# Mutating a minibinder against a DUF306 domain protein

The target was a DUF306 domain-containing protein from Avrilella dinanensis. Its site was a face of beta strands and the neighboring loops, which a 73-residue minibinder met mainly with a helix and its C-terminal strand.

Target sequence: MTKKILTIAFIGLMSVGFTSCKCLNGKNKNETTMIKDFSLEGSEWKLESVGDRKFVKPEQMQSEHIALKFNDGYAGTSDGCNGMSGEYTQTGNQLEFGLFRATRMYCEWELFSVPFSTVKSFRTDGKQIELLNENQQVVATYSKL

Starting binder: MSKEVEVEIIKLGGDNYIVRFRYRNRDGKEKTIDVFLESVESEKEARNFAEMVAEQIESNPNVSKMEVDEVEV

The two are predicted to dock like this:
């Protein structure tokens, strides 16, 4: 009749007593965390990170940022040196890029190559956009211009 | 800023275009670069590409010639 209870006390419980005051922060800024029906056409963005690598403007790079622009069914961008443009297709939150036409110049600074061919979807709150691969991993993050 | 680089789209017939960039380099000299594009589906495609290239020229106005490739990135 007597079942022995294993008293495995886990110290893994985080003190959750501090979470009670977070409602105000979520209320003030992030009422709409992700936008369901965002249209990319006509939008312009600047690169914040590629994977885990934060964008840091190389000293010799003349442009202030690396843009991603969606216009007339084309995406326009650069790697910090060469300008490029290719088709994009959006269906809901699905996103795919075609081949790019790109210039072929040499620059003496570090480039920021986004692997656009791996992108299958995106998510956005209108202020930031995350490009996602087929495994829902963030490929690149941009902020709205 | 893209108004520092003058862009002209010249349709050659078929699916071919020349995109002409006119600008002033760092020494104040006027330069012209012609870029040949083939297999372009429309003037919209050529214009979107030209905009990106014009921005790069504004960032590096000592460029004197330019090659173009189709790439998977």
């Amino acid at each position: 009749m007597t079942k022995k209870i294993l008293t495995i006390a886990f110290i893994g419980l985080m003190s959750v007593g501090f979470t009670s005051c977070k409602c105000l922060n979520g209320k003030n800024k992030n009422e709409t965390t992700m936008i369901k029906d965002f249209s990319l056409e006509g939008s312009e963005w600047k690169l914040e990170s590629v994977g885990d690598r934060k964008f840091v403007k190389p000293e010799q790079m003349q442009s202030e940022h690396i843009a991603l622009k969606f216009n007339d069914g084309y995406a326009g961008t650069s790697d910090g040196c060469n300008g490029m443009s290719g088709e994009y297709t959006q269906t809901g939150n699905q996103l795919e890029f075609g081949l790019f036409r790109a210039t072929r110049m040499y620059c003496e600074w570090e480039l920021f190559s986004v692997p656009f061919s791996t992108v299958k979807s995106f998510r956005t709150d209108g202020k930031q956009i995350e490009l996602l691969n087929e495994n829902q991993q963030v490929v690149a993050t941009y902020s709205k211009l | 800023m893209s108004k520092e680089v003058e862009v002209e789209i010249i349709k050659l017939g078929g699916d071919n275009y020349i995109v002409r960039f006119r600008y002033r380099n760092r020494d104040g000299k006027e330069k012209t670069i012609d870029v040949f594009l083939e297999s372009v589906e429309s003037e919209k495609e050529a214009r979107n590409f030209a905009e990106m290239v014009a921005e790069q020229i504004e960032s590096n106005p000592n460029v004197s010639k330019m090659e173009v490739d189709e790439v998977e990135v």

All structures and outcomes here came from computational prediction, and none was measured in a lab. Each mutant was compared with the parent sequence, meaning the best design up to that point. Mutated positions belong to the binder, and the residues they contact belong to the target.

## 1. V73Y

The binder's terminal V73 rested against target F100 and F116 and made backbone hydrogen bonds to F116 and S117. With tyrosine there, predicted binding was about the same. The ring also reached M84 and A102, but the F116 backbone bond and binder V71's packing on F100 disappeared, perhaps cancelling the gain.

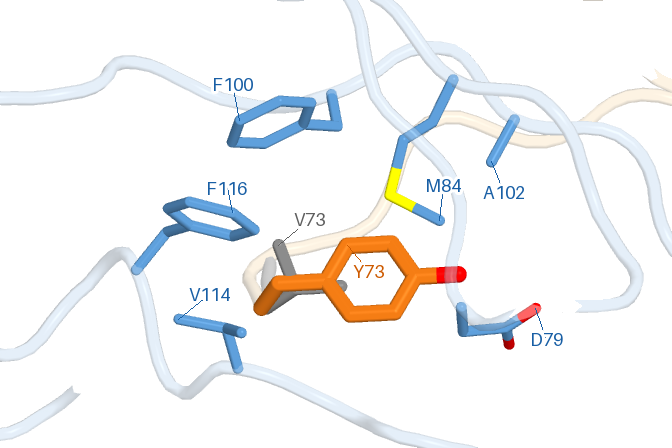
V73Y near target M84, F100, A102 and F116, with the old side chain gray, the new one orange and target residues blue. Dashes in these pictures mark polar contacts in a single prediction; the text counts only contacts that most of the models share.

## 2. N48F

N48, in the binder's helix, hydrogen-bonded to target N71 and touched Y74. The phenylalanine mutant was predicted to bind much more tightly and became the parent sequence. F48 lay across K69, N71, Y74, A75, G76 and S85. Because G76 has no side chain, it probably left room for a flat ring to bury surface that asparagine could not cover.

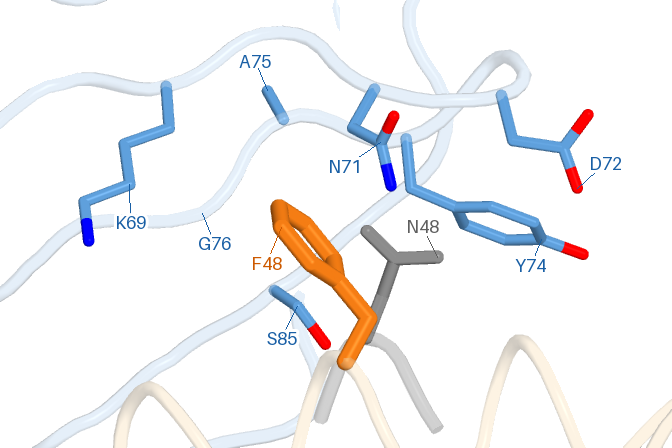
N48F with target K69, N71, Y74, A75, G76 and S85.

## 3. E55R and D69F

Helix residue E55 formed a salt bridge with target K69, while strand residue D69 formed one with R104 and paired with the A102 backbone. Together, the mutations left predicted binding essentially unchanged. R55 found target E44 but sat near the like-charged K69, which gained binder E51 as a partner. F69 kept the backbone bond and leaned on A102 and R104. The original salt bridges seemed replaceable.

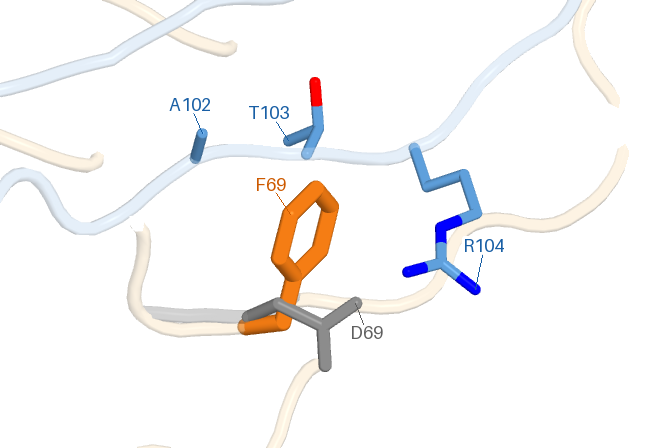
D69F beside target A102, T103 and R104.

## 4. V40F and E45D

Loop residue V40 only grazed target R101. Helix residue E45 made a salt bridge to R101 and a hydrogen bond to Y74. This mutant was predicted to bind far more weakly. F40 now pressed on R101, displacing or accompanying the loss of binder L37's contact there, and the shorter D45 kept the salt bridge but lost the hydrogen bond. Crowding, reduced reach or both could have been responsible.

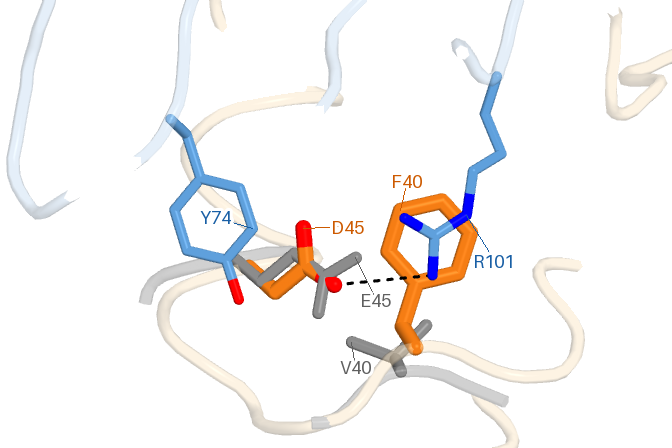
V40F and E45D with target Y74 and R101.

## 5. E38Q and E67Q

Strand residue E38 hydrogen-bonded to target R101 through its backbone. Loop residue E67 made both a backbone bond and a salt bridge with R104. Removing the two charges made little difference to predicted binding. The backbone bonds survived, suggesting that the lost salt bridge had contributed little.

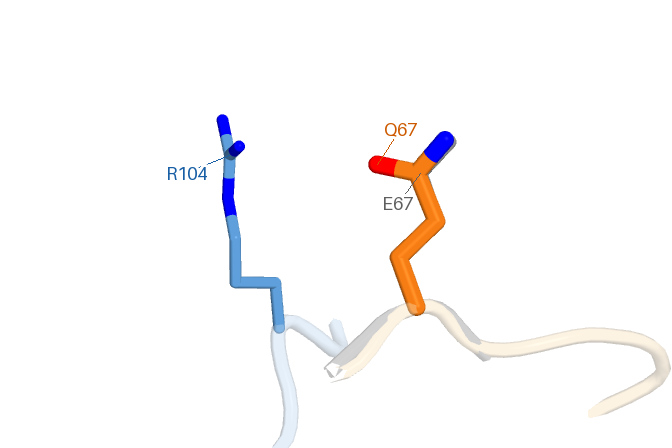
E67Q next to target R104.

## 6. Q56R

From the helix, Q56 hydrogen-bonded to target S78 and touched C81 and N82. The arginine version was predicted to bind more weakly. R56 added hydrogen bonds to S63 and the G80 backbone and reached G83 and M105, so the contacts alone did not explain the result. Partly burying a charge without an acidic partner may have been costly.

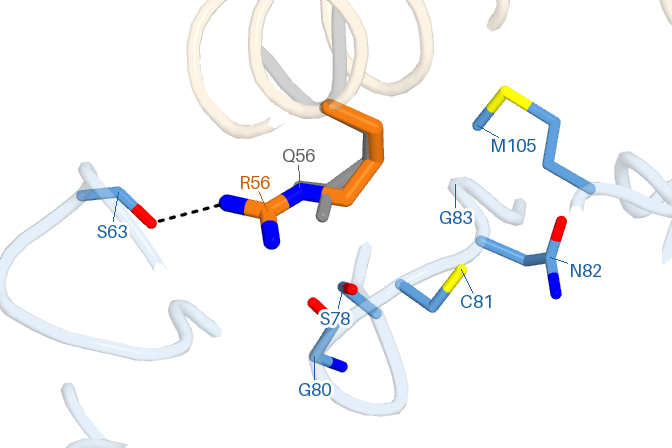
Q56R among target S63, S78, G80, C81, N82, G83 and M105.

## 7. E72N

E72, near the binder's C-terminus, lay against target L99 and S117. Predicted binding held steady with asparagine. The shorter side chain touched only L99, so the S117 contact was probably minor.

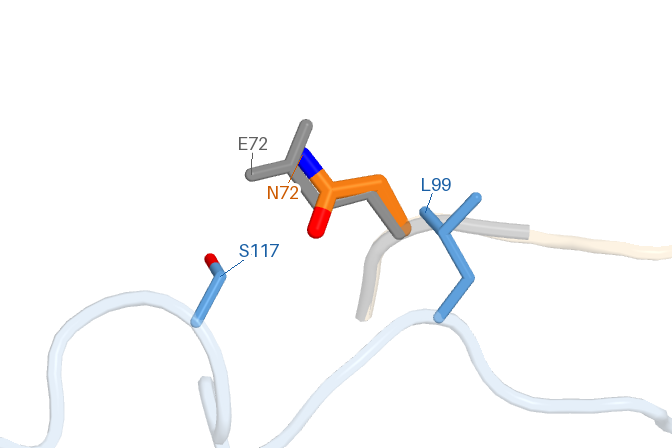
E72N near target L99 and S117.

## 8. E67K

This mutation reversed the charge of E67, the salt-bridge partner of target R104. The mutant was predicted to bind about as tightly as the parent sequence. K67 kept the backbone bond and, like glutamine earlier, suggested that the main chain mattered more here than the charge.

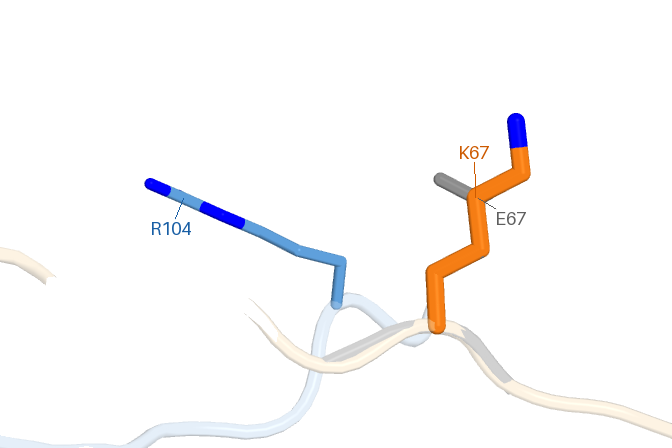
E67K beside target R104.

## 9. P61D

P61, in the loop after the helix, just brushed target Q62. Aspartate brought no real change in predicted binding. It hardly reached Q62 either, and although some helix contacts shifted, the position appeared peripheral.

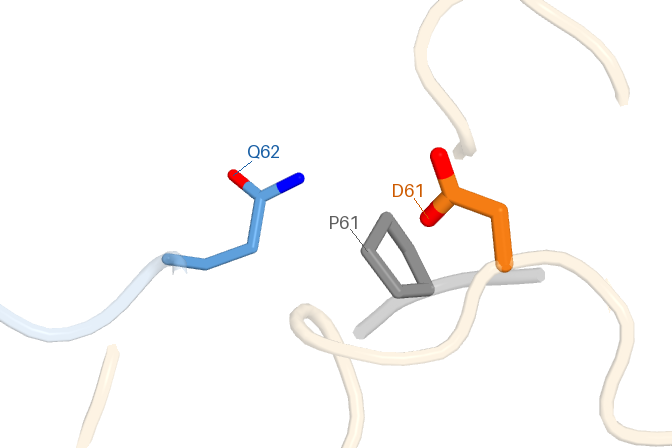
P61D near target Q62.

## 10. E38W

E38, whose link to target R101 ran through its backbone, was replaced by bulky tryptophan. Predicted binding stayed level. The backbone bond remained and the ring found no partner, while binder L37 lost its contact with R101 at no evident cost.

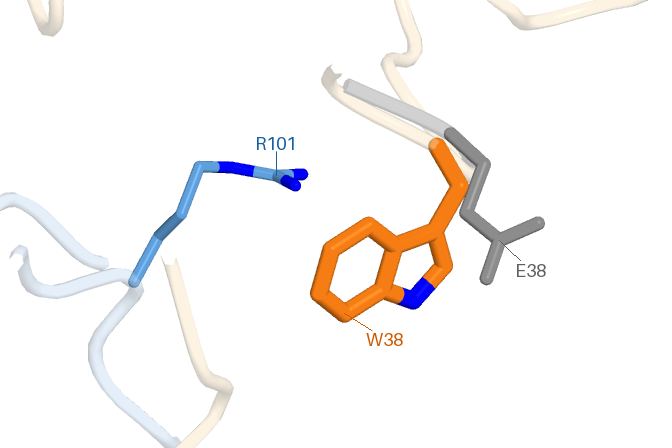
E38W with target R101.

## 11. E38I

The same backbone-bonded E38 was changed to isoleucine. This mutant was predicted to bind more weakly. The R101 bond persisted, but binder L37 came off R101 and binder M52 came off target G83. Each loss had also occurred in a neutral mutant, so the contacts offered no clear explanation.

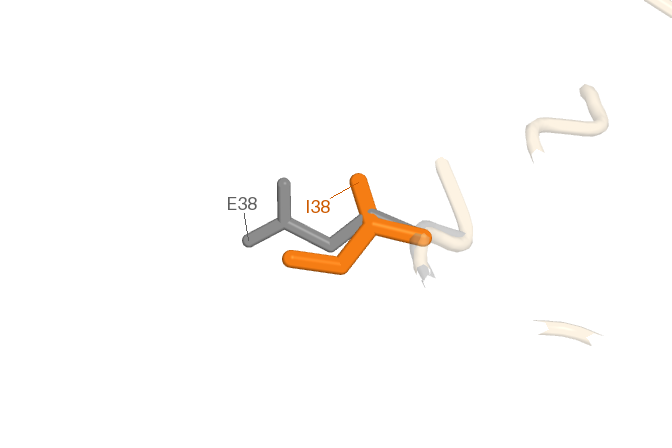
E38I, with no target residue close enough to be drawn.

## 12. M52Y

M52 sat mid-helix against target K69, G76 and G83. With tyrosine, the design was predicted to bind far more weakly. No reliable bound arrangement emerged, leaving no new contacts to interpret. Flexible methionine probably fitted a shallow space that could not take a rigid ring and its hydroxyl.

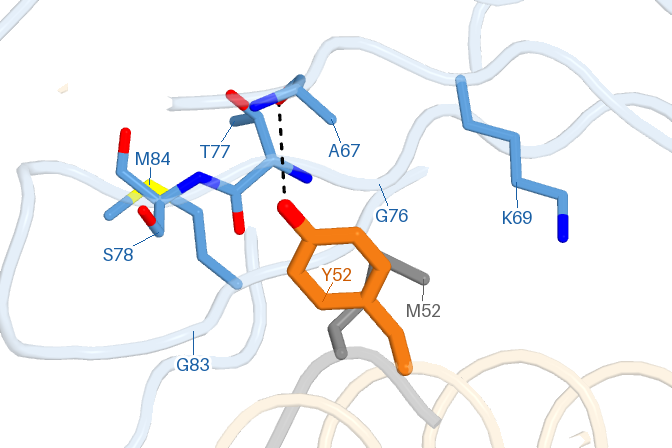
M52Y with target K69, G76, T77, G83 and M84.

## 13. V53A and S59E

In the helix, V53 touched target T103, and S59 hydrogen-bonded to Q62 and S63. The double mutant was predicted to bind much like the parent sequence. A53 nearly lost T103, whereas E59 kept the hydrogen bonds and added packing against Q62 and W109. The effects may have been small or offsetting.

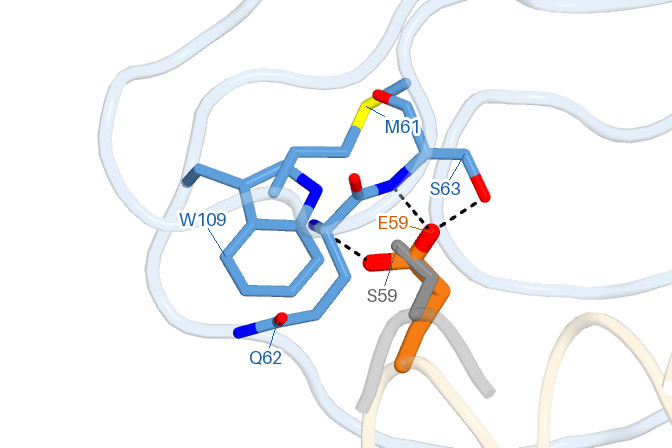
S59E among target M61, Q62, S63 and W109.

## 14. S39T

Loop residue S39 used its backbone to hydrogen-bond to target R101. Threonine had no appreciable effect on predicted binding. The bond stayed, and the extra methyl group apparently had nothing to touch.

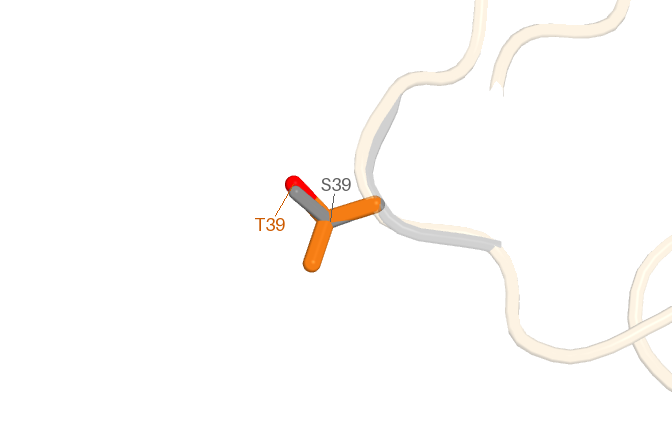
S39T, with no target residue near enough to show.

## 15. N60H and E70L

Loop residue N60 touched target C107 and W109, and strand residue E70 lay on L99. This mutant was predicted to bind more tightly and became the new parent sequence. H60 instead hydrogen-bonded to the C81 backbone and rested on M105, while L70 contacted both L99 and R101. Histidine can hydrogen-bond and pack at once, and leucine suits a nonpolar neighbor, but neither mutation was tested alone to assign the credit.

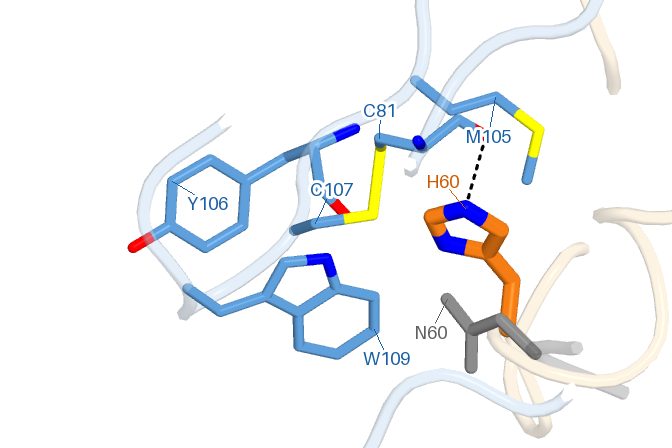
N60H with target C81, M105, Y106, C107 and W109.

## 16. D69E

D69 paired with the target's A102 backbone and formed a salt bridge with R104. Lengthening it to glutamate left predicted binding about where it was. Both interactions remained, with added packing on R104, so side-chain length seemed unimportant here.

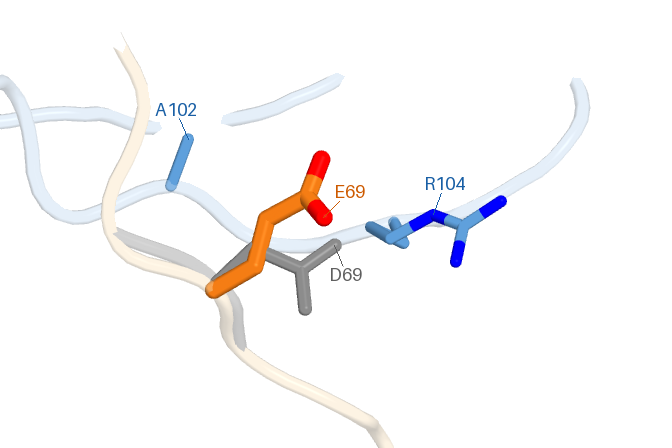
D69E beside target A102 and R104.

## 17. S59K

In the new parent sequence, S59 hydrogen-bonded to the backbone of target Q62 and touched W109. The lysine mutant was predicted to bind much more weakly. K59 stayed on Q62 but lost W109. Farther away, binder F49 left M84 and A102, and binder Q56 lost its bond to S78. Since glutamate had been tolerated, albeit in another background, lysine's positive charge or extra reach may have unseated the helix.

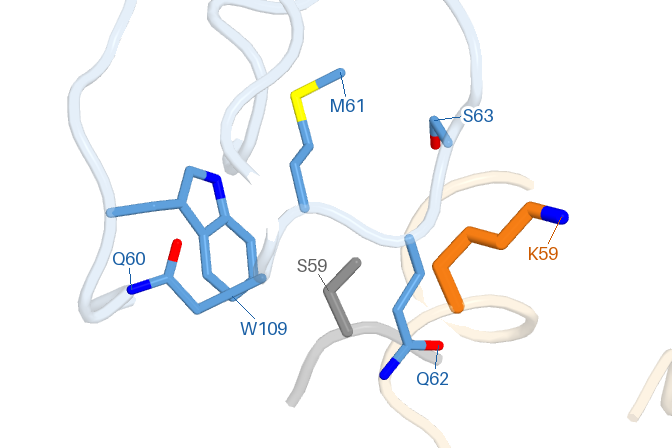
S59K among target Q60, M61, Q62, S63 and W109.

## 18. H60W and E72S

H60 bonded to the target's C81 backbone and touched M105, while E72 rested on S117. Predicted binding was comparable after both mutations. W60 kept histidine's contacts and added T103, but binder M66 lost M105, and S72 only skimmed L99 and S117. The larger ring seemed to trade one contact for another.

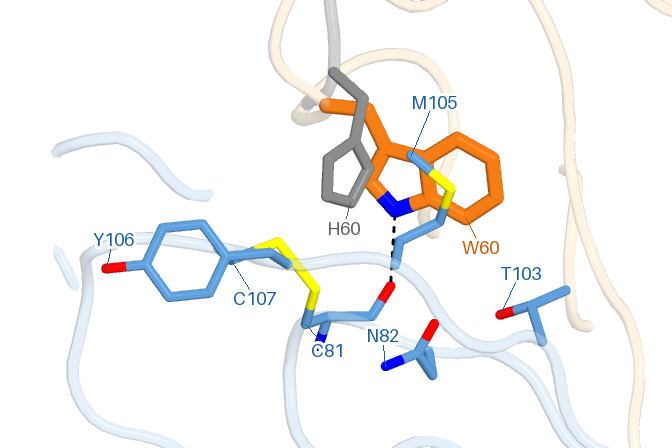
H60W with target C81, N82, T103, M105, Y106 and C107.

## The best design and what the predictions favored

The best design was mutant 15, carrying N48F, N60H and E70L. It was predicted to bind much more tightly than the starting binder, with a confidently modelled interface.

Final binder: MSKEVEVEIIKLGGDNYIVRFRYRNRDGKEKTIDVFLESVESEKEARFFAEMVAEQIESHPNVSKMEVDLVEV

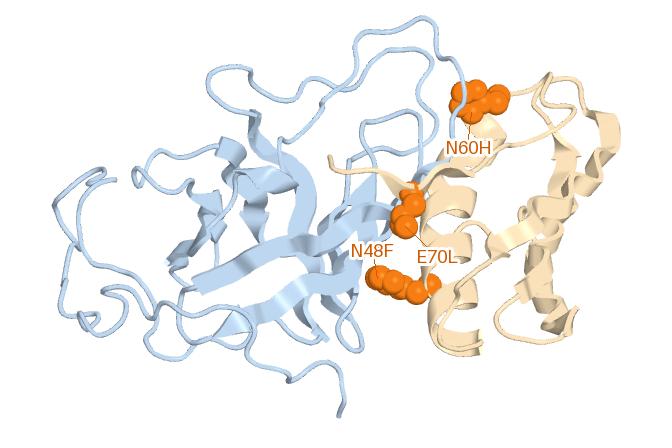
The whole final complex, with the target pale blue, the binder pale orange and side chains that differ from the start as orange spheres.

The predictions favored a helix seated closely on the target's strands. Its clearest preferences were an aromatic ring at binder position 48, over target Y74 and G76, and flexible methionine at 52. Binder F49 packed alongside, while E45 and Q56 supplied polar links to target Y74, R101 and S78. Histidine at 60, near target C81 and M105, was favored in combination with leucine at 70, against L99.

Binder positions 67, 69, 71 and 73 held the target through backbone hydrogen bonds, and the side chains at 67, 69 and 73 tolerated substitution. The predictions argued against tyrosine at 52, arginine at 56, lysine at 59, isoleucine at 38, and V40F combined with E45D.